Side-chain recognition between a helical minibinder and a GyrI-like domain

Target, a GyrI-like small molecule binding domain-containing protein: MSAKITKVTKEHLPSLRFIGKRYTNADRIGGFGHKWGEWFENGWFTSLEKLGELKNIENGYIGFMRCDFSSIENTFEYWIGMFLPENTEAPDGFAFIDLPESDVAVCWISGKENDGIYDMHGDCISKFKEEGMGNFRSDYENRACFFERYNCPRFTEQDADGNIILDYGIYLAD

Starting minibinder, 81 residues: MTIFSIIYKVLVGLLQEGEAKGGKMSDKELVKELKEVLEELKENEEFSEDAEELLEMIDEAGDDDSEVWFIIMRFYQKKHK

A model of the two together, with the target as the first chain:
Amino acid sequence: MSAKITKVTKEHLPSLRFIGKRYTNADRIGGFGHKWGEWFENGWFTSLEKLGELKNIENGYIGFMRCDFSSIENTFEYWIGMFLPENTEAPDGFAFIDLPESDVAVCWISGKENDGIYDMHGDCISKFKEEGMGNFRSDYENRACFFERYNCPRFTEQDADGNIILDYGIYLAD
Amino acid sequence: MTIFSIIYKVLVGLLQEGEAKGGKMSDKELVKELKEVLEELKENEEFSEDAEELLEMIDEAGDDDSEVWFIIMRFYQKKHK
């Protein structure tokens, strides 16, 4: 019983706006799951889905993270939201991150809910380096940008073996 | 009121109660409490179909230490996408 990386690929994302809500370590109650519950309770994904859609990319609900790997505890940000078209106006109560056109490295993490699919960050990073995608983008505050993408249907539907798939991605340097 | 409002209030209440007592609420305990709430909701005509579906998804996850909020996310996505 263990999660496995079943696909490693490079995707290309256009310039886009990530719109969502920002959280920090002060918001943790064991993690950020309760913030996801707040999103479901308030219908905030429905609010974002009305604003637009990026065509020709893999999308989903996004757990977006950025931090300076040399100072993780003091710089870590956790965002819940969606990738939306460049210049989409964020409604009241939402914040945004403008992201450049970029390649991203993506792993598909396959397993059952209890196989550790949510704990594979280190394995994904190692796999990206093995595949020649280890040059990660840093922003103006020296932060890497990485995300979990809860794609429908591969995250929501079990395959023939009972497995679901979580997407894990990271922005690459030029 | 939606089933997600009920679930959110119960689970956040349990998390906050655990922190007030200086303890930690495990994922196993949250799943157990969620299942109890869902069993009660099966008796409510407004929520019974959703409660049964979510209970089935919890059983499919395979044990009590699954990440409960992500099971709820999968349920939400199925109902809304």

The site on the target combines helix, strand and loop. A helical stretch presents Gly33, His34, Trp36, Gly37, Glu38, Phe40 and Glu41, with Ile29 in a loop nearby. Tyr61 and Tyr150 come from strands, and further loops supply Glu113, Asn114, Tyr118 and the segment from Asn151 to Gln158. The binder meets this surface chiefly with helices 1 and 4.

Every structure and every effect on binding described here is computed, and none is measured. Each design adds one mutation to the parent, meaning the best design so far, and is compared with it.

Design 1. The mutation p.Leu15Phe, in helix 1 of the starting binder, decreases predicted affinity. In the parent, Leu15 rests against Ile29 of the target, a simple pairing of aliphatic side chains. The mutant cannot be placed on the target with confidence, so the contacts of the ring are unknown. Phenylalanine is just as greasy but is larger and flat, which suggests a problem of shape. The parent is kept.

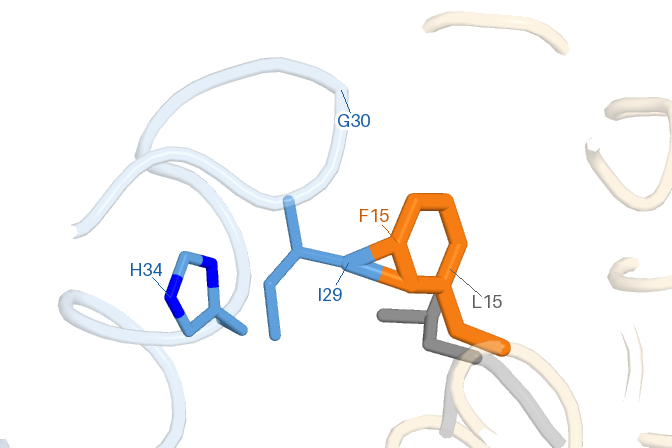
The site of p.Leu15Phe near target Ile29, Gly30 and His34, with the old side chain gray, the new one orange and the target's residues blue. Each close-up shows one of several predicted models, with close polar atoms joined by dashes; a bond that most other predictions lack is treated as absent in the text.

Design 2. In helix 4, p.Trp69Ser is computed to be strongly unfavorable. The parent's tryptophan lies across Gly33, His34 and Gly37 of the target. Glycines leave the surface of a helix open, so a broad ring can approach the backbone closely. Serine would leave most of that patch uncovered, a likely reason for the loss, although no reliable complex emerges to confirm it. Trp69 stays.

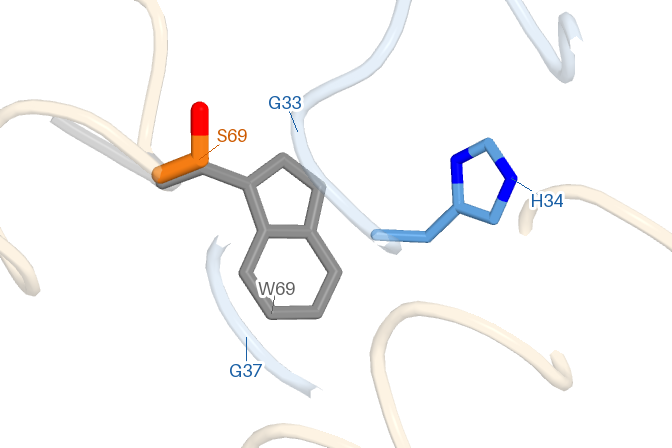
Close-up of p.Trp69Ser with target Gly33, His34 and Gly37.

Design 3. With p.Gln77Tyr, also in helix 4, the design underperforms in silico. Gln77 touches the target's Tyr61 and Thr156 and forms a hydrogen bond to the backbone of its Tyr150. A backbone partner offers little freedom to adjust, so the reach and direction of the amide probably matter. The tyrosine variant has no dependable binding arrangement and is set aside.

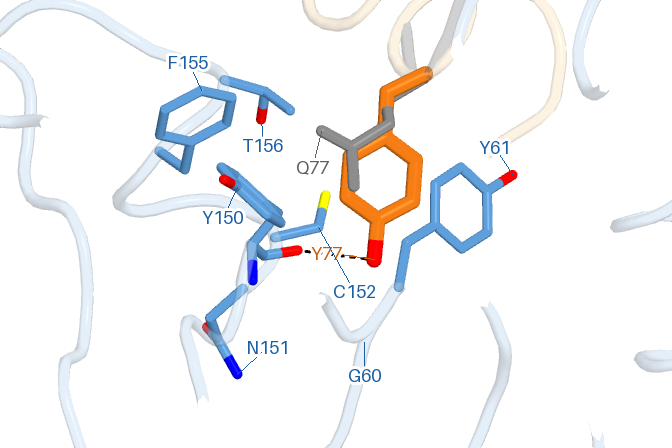
Target Tyr61, Tyr150, Cys152 and Thr156 around the p.Gln77Tyr mutation.

Design 4. Introducing p.Tyr8Glu into helix 1 gives a much poorer predicted binder. Tyr8 covers Gly37, Glu38 and Glu41 of the target. Glutamate both removes the ring and brings a negative charge toward two acidic side chains. Either effect could be responsible, and the modelled complex is too uncertain to separate them. The tyrosine is retained.

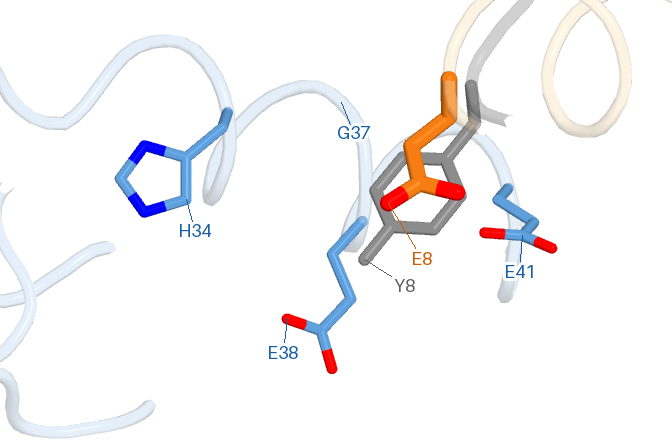
The p.Tyr8Glu mutation shown with target His34, Gly37, Glu38 and Glu41.

Design 5. Predicted affinity decreases with p.Met73Phe in helix 4. Methionine sits in an aromatic pocket formed by the target's Trp36, Phe40, Tyr150 and Phe155. Another ring might seem a natural partner for these, but the variant yields no trustworthy placement. By inference, the pocket has too little room for a rigid phenyl group. The parent is unchanged.

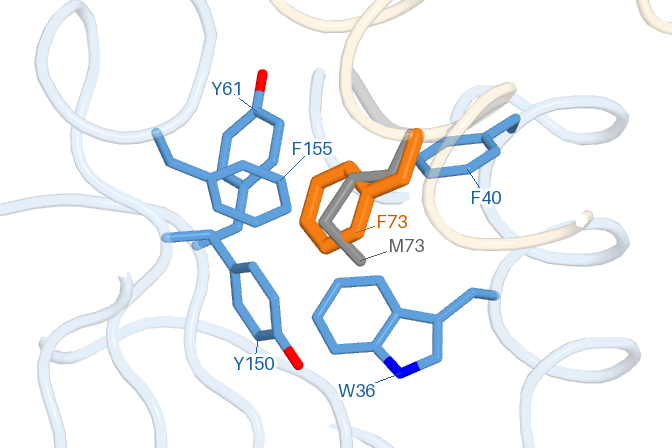
View of p.Met73Phe among target Trp36, Phe40, Tyr61, Tyr150 and Phe155.

Design 6. The helix 4 mutation p.Arg74Pro underperforms by a wide margin in silico. Arg74 forms a salt bridge with target Glu113, donates a hydrogen bond to the backbone of Phe155, and lies against Phe155 and Ile164. Proline cannot supply those polar interactions, and it also tends to break helices. With the mutant's position on the target unresolved, lost contacts and a distorted helix are both plausible causes. Arginine remains.

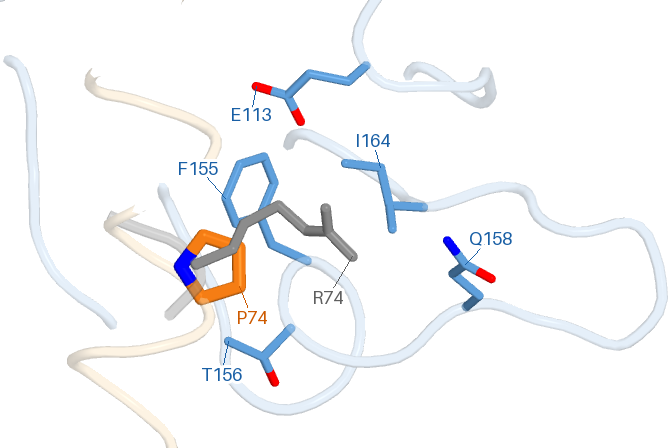
Position 74 in p.Arg74Pro, with target Glu113, Phe155, Thr156 and Ile164.

Design 7. Reversing a charge in helix 3 with p.Glu60Lys leaves predicted affinity essentially unchanged. Glu60 only grazes the target's Gln158, whereas Lys60 settles against it and makes a hydrogen bond involving backbone. Elsewhere, binder Arg74 gains contact with target Thr156 but loses its bond to the Phe155 backbone, and binder Glu19 leaves target Ile29. The changes may offset one another, or this peripheral position may simply contribute little. The mutation is not carried forward.

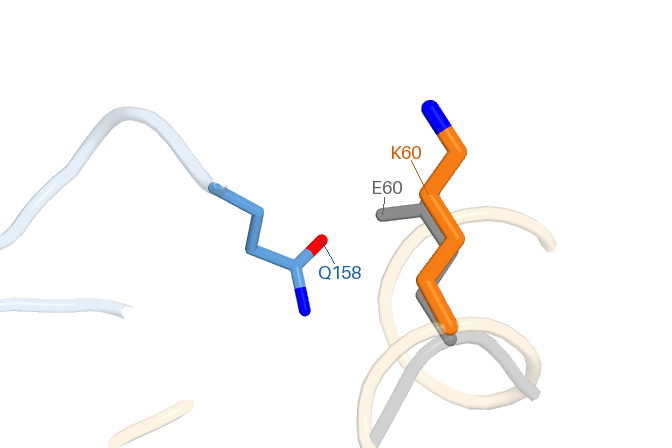
The p.Glu60Lys mutation beside target Gln158.

Design 8. Shortening a helix 4 side chain with p.Gln77Asn is computed to be unfavorable. Asparagine keeps the amide but holds it one methylene closer to the helix, perhaps too far from the target's Tyr150 backbone to preserve the hydrogen bond. No secure placement is available to check this. Together with design 3, the result suggests that the position is sensitive to geometry in both directions, longer and shorter. Gln77 is kept.

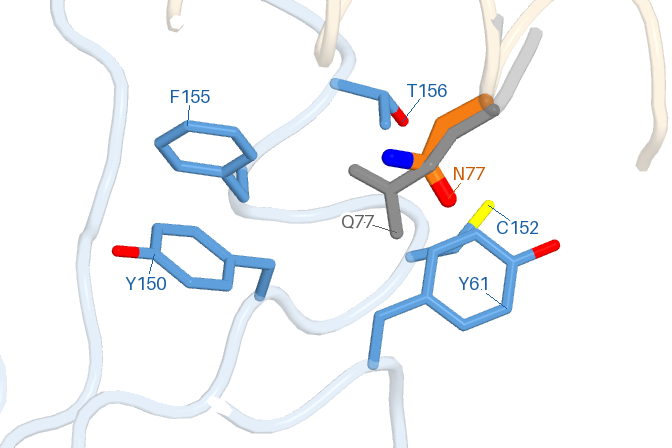
Close-up of p.Gln77Asn with target Tyr61, Tyr150, Phe155 and Thr156.

Design 9. The design carrying p.Tyr76Gln in helix 4 is a poorer predicted binder. The parent's tyrosine meets two rings of the target, Phe40 and Tyr61. Glutamine is polar and flexible, and probably cannot reproduce the fit of the whole phenolic side chain. Its own contacts are unknown because the complex is not modelled with confidence. The parent stands.

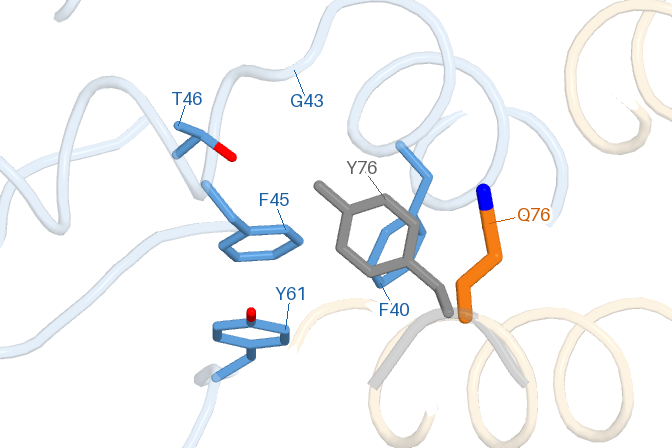
Target Phe40, Phe45, Thr46 and Tyr61 around the p.Tyr76Gln mutation.

Design 10. With p.Met73Leu in helix 4, predicted affinity increases greatly. Leucine touches the same target residues as methionine: Trp36, Phe40, Tyr150 and Phe155. Binder Lys81 gains a salt bridge with target Glu157, while binder Glu19 loses contact with target Ile29. These shifts do not clearly account for so large a gain. Leucine has fewer rotatable bonds to immobilize than methionine and less bulk than phenylalanine, so it may fill the pocket at lower cost than either. This design becomes the parent.

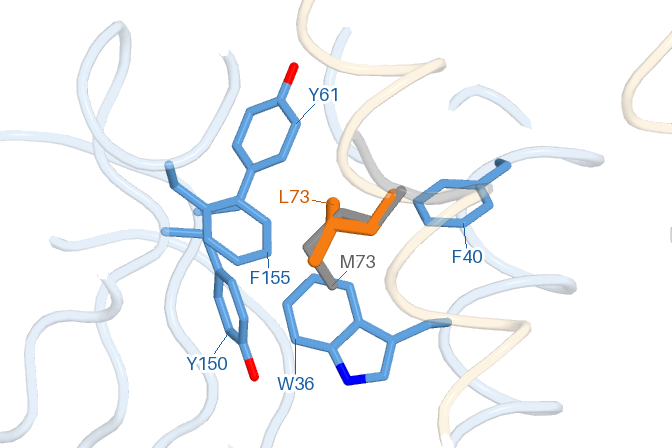
The p.Met73Leu mutation among target Trp36, Phe40, Tyr61, Tyr150 and Phe155.

Design 11. Repeated in helix 4 of the Leu73 parent, p.Gln77Tyr is computed to be highly unfavorable. Here Gln77 touches the target's Tyr61, Tyr150, Cys152 and Thr156 and bonds to the Tyr150 backbone. Tyrosine keeps all of these and adds a hydrogen bond to the Tyr61 backbone. Binder Glu67 also no longer lies close to the like charge of target Asp119. The contacts therefore do not explain the loss, though strain from accommodating the ring is one possibility. Glutamine is retained.

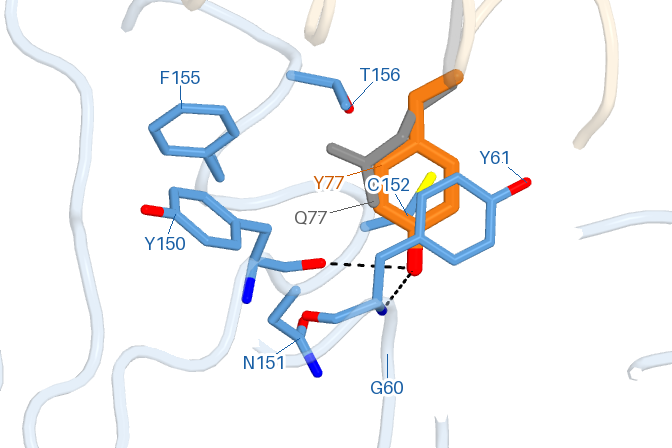
View of p.Gln77Tyr with target Gly60, Tyr61, Tyr150, Cys152 and Thr156.

Design 12. Removing a hydroxyl from helix 4 with p.Tyr76Phe sharply decreases predicted affinity. Both rings contact the target's Phe40, Phe45 and Tyr61. The visible differences lie elsewhere: binder Arg74 loses the hydrogen bond it makes to the target's Thr156 backbone in this parent, and binder Lys81 exchanges target Glu157 for Glu49 as its salt-bridge partner. No hydrogen bond is identified for the hydroxyl itself, so its role is unclear. Since glutamine also falls short, ring and hydroxyl both appear to matter, and Tyr76 stays.

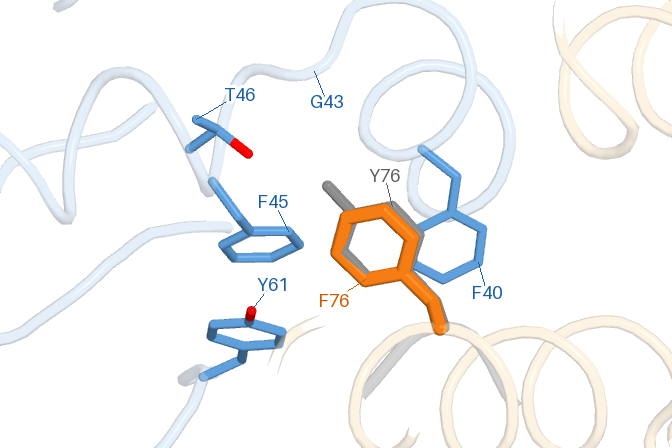
Position 76 in p.Tyr76Phe, with target Phe40, Phe45, Thr46 and Tyr61.

Design 13. A far poorer predicted binder results from p.Ile71Asn in helix 4. Isoleucine leans against target Glu113, and asparagine replaces that packing with a hydrogen bond. Binder Ser5 gains contact with target Glu41, and binder Glu67 is no longer near target Asp119. However, Arg74 loses its bond to the target's Thr156 backbone and Gln77 its side-chain packing against target Tyr150. The new hydrogen bond may fail to repay the cost of stripping water from two polar groups, and asparagine is also a weak helix former. The mutation is dropped.

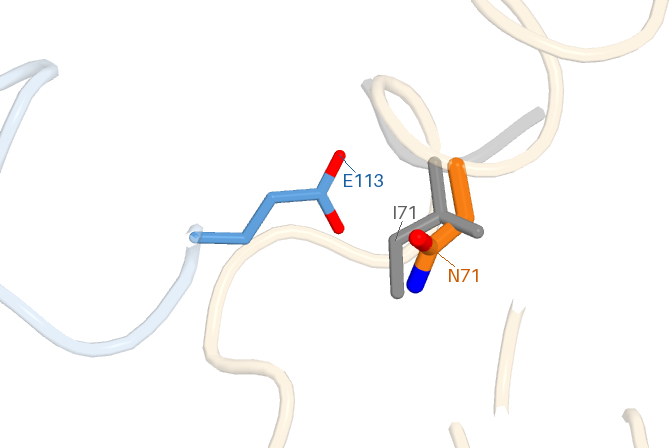
The p.Ile71Asn mutation next to target Glu113.

Design 14. Near the end of helix 4, p.His80Tyr is computed to be about neutral. His80 makes only glancing contact with the target's Thr46 and Tyr61, and tyrosine forms no persistent contact at all. The position seems to lie at the rim of the site, where a larger ring finds little to bury. The parent keeps its histidine.

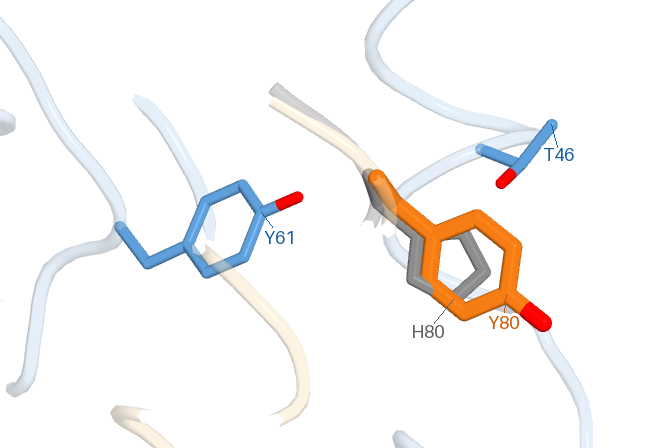
Close-up of p.His80Tyr with target Thr46 and Tyr61.

Design 15. The helix 1 mutation p.Phe4Gln underperforms severely in silico. Phe4 rests on the target's Phe40, which glutamine scarcely reaches. Farther away, binder Arg74 loses its bond to the target's Thr156 backbone and binder Lys81 its salt bridge with target Glu157, while binder Glu67 again leaves the vicinity of target Asp119. The phenyl ring probably helps to shield Phe40 from water and to seat the binder as a whole. Phe4 is retained.

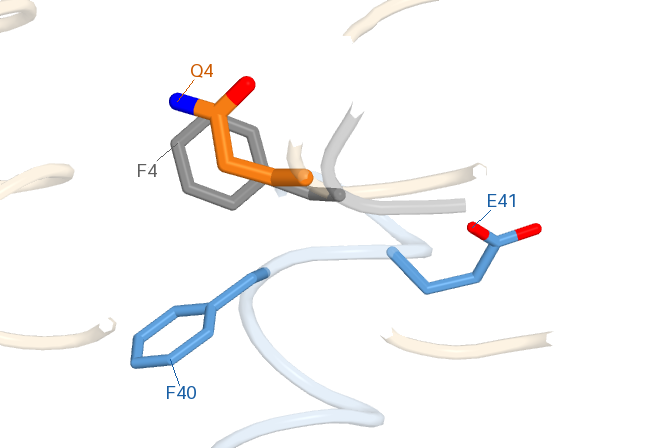
The p.Phe4Gln mutation shown with target Phe40 and Glu41.

Design 16. In helix 4, p.Glu67Leu outperforms the parent in silico. Glu67 touches target Tyr118 but holds its negative charge close to target Asp119. Leucine removes that charge, keeps the Tyr118 contact and extends its packing to the target's Glu113 and Asn114. The gain comes despite binder Phe70 losing contact with target Tyr150, and binder Tyr76 with target Phe45. Relief of repulsion and broader nonpolar contact probably both help. Designs 11, 13 and 15 also lose the close approach of charges, so that alone does not ensure a gain. Leu67 joins Leu73 in the new parent.

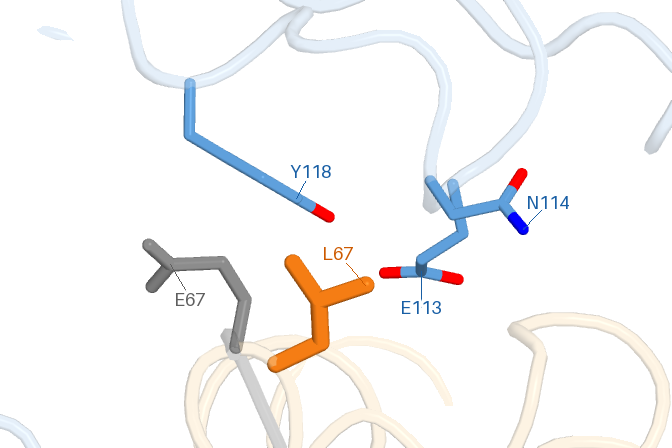
Target Glu113, Asn114 and Tyr118 around the p.Glu67Leu mutation.

Design 17. Predicted affinity is about the same after p.Lys78Arg in helix 4. Lysine lies against the target's Thr156, and arginine preserves this contact while adding a hydrogen bond to the Thr156 backbone. If that bond is exposed to solvent, it may merely replace one with water. The mutation is not adopted.

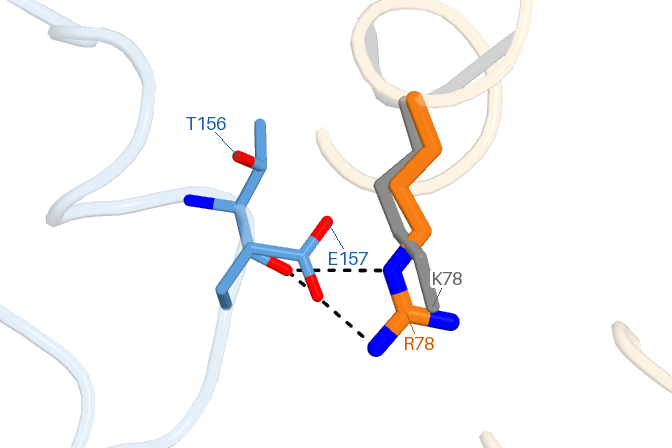
View of p.Lys78Arg with target Thr156 and Glu157.

The best design overall is design 16, which carries p.Met73Leu and p.Glu67Leu. It is a far better predicted binder than the starting protein, and its interface is modelled with confidence.

Final sequence: MTIFSIIYKVLVGLLQEGEAKGGKMSDKELVKELKEVLEELKENEEFSEDAEELLEMIDEAGDDDSLVWFIILRFYQKKHK

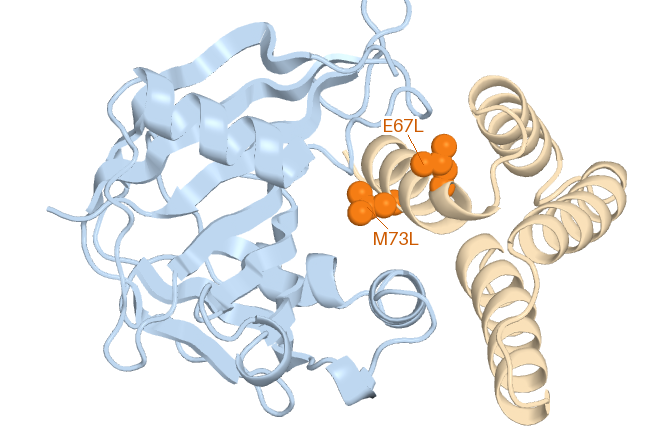
The whole final complex, with the target pale blue, the binder pale orange and the side chains that differ from the start, Leu67 and Leu73, as orange spheres.

For this target, the predictions favor closely fitted nonpolar side chains supported by a few well-placed polar ones. Binder position 73 is best served by leucine, ahead of methionine and phenylalanine, in the pocket of target Trp36, Phe40, Tyr150 and Phe155. Leucine is also preferred at 67, against target Tyr118, and at 15, against target Ile29, while isoleucine suits 71 beside target Glu113. Rings are favored along the target's helical stretch: Trp69 and Tyr8 over its glycines, and Phe4 and Tyr76 on its Phe40, with the Tyr76 hydroxyl intact. The favored polar anchors are Arg74, paired with target Glu113, and Gln77, which reaches the target's Tyr150 backbone. Positions 60, 78 and 80 tolerate the mutations tried without benefiting from them.

The predictions disfavor acidic side chains facing the target's Glu38, Glu41 or Asp119, proline at 74, extra aromatic bulk at 15, 73 or 77, a shorter amide at 77, and polar replacements for the packing residues. None of the mutations that add a hydrogen bond at the mutated position improves predicted affinity, whereas both retained mutations introduce leucine at an existing contact.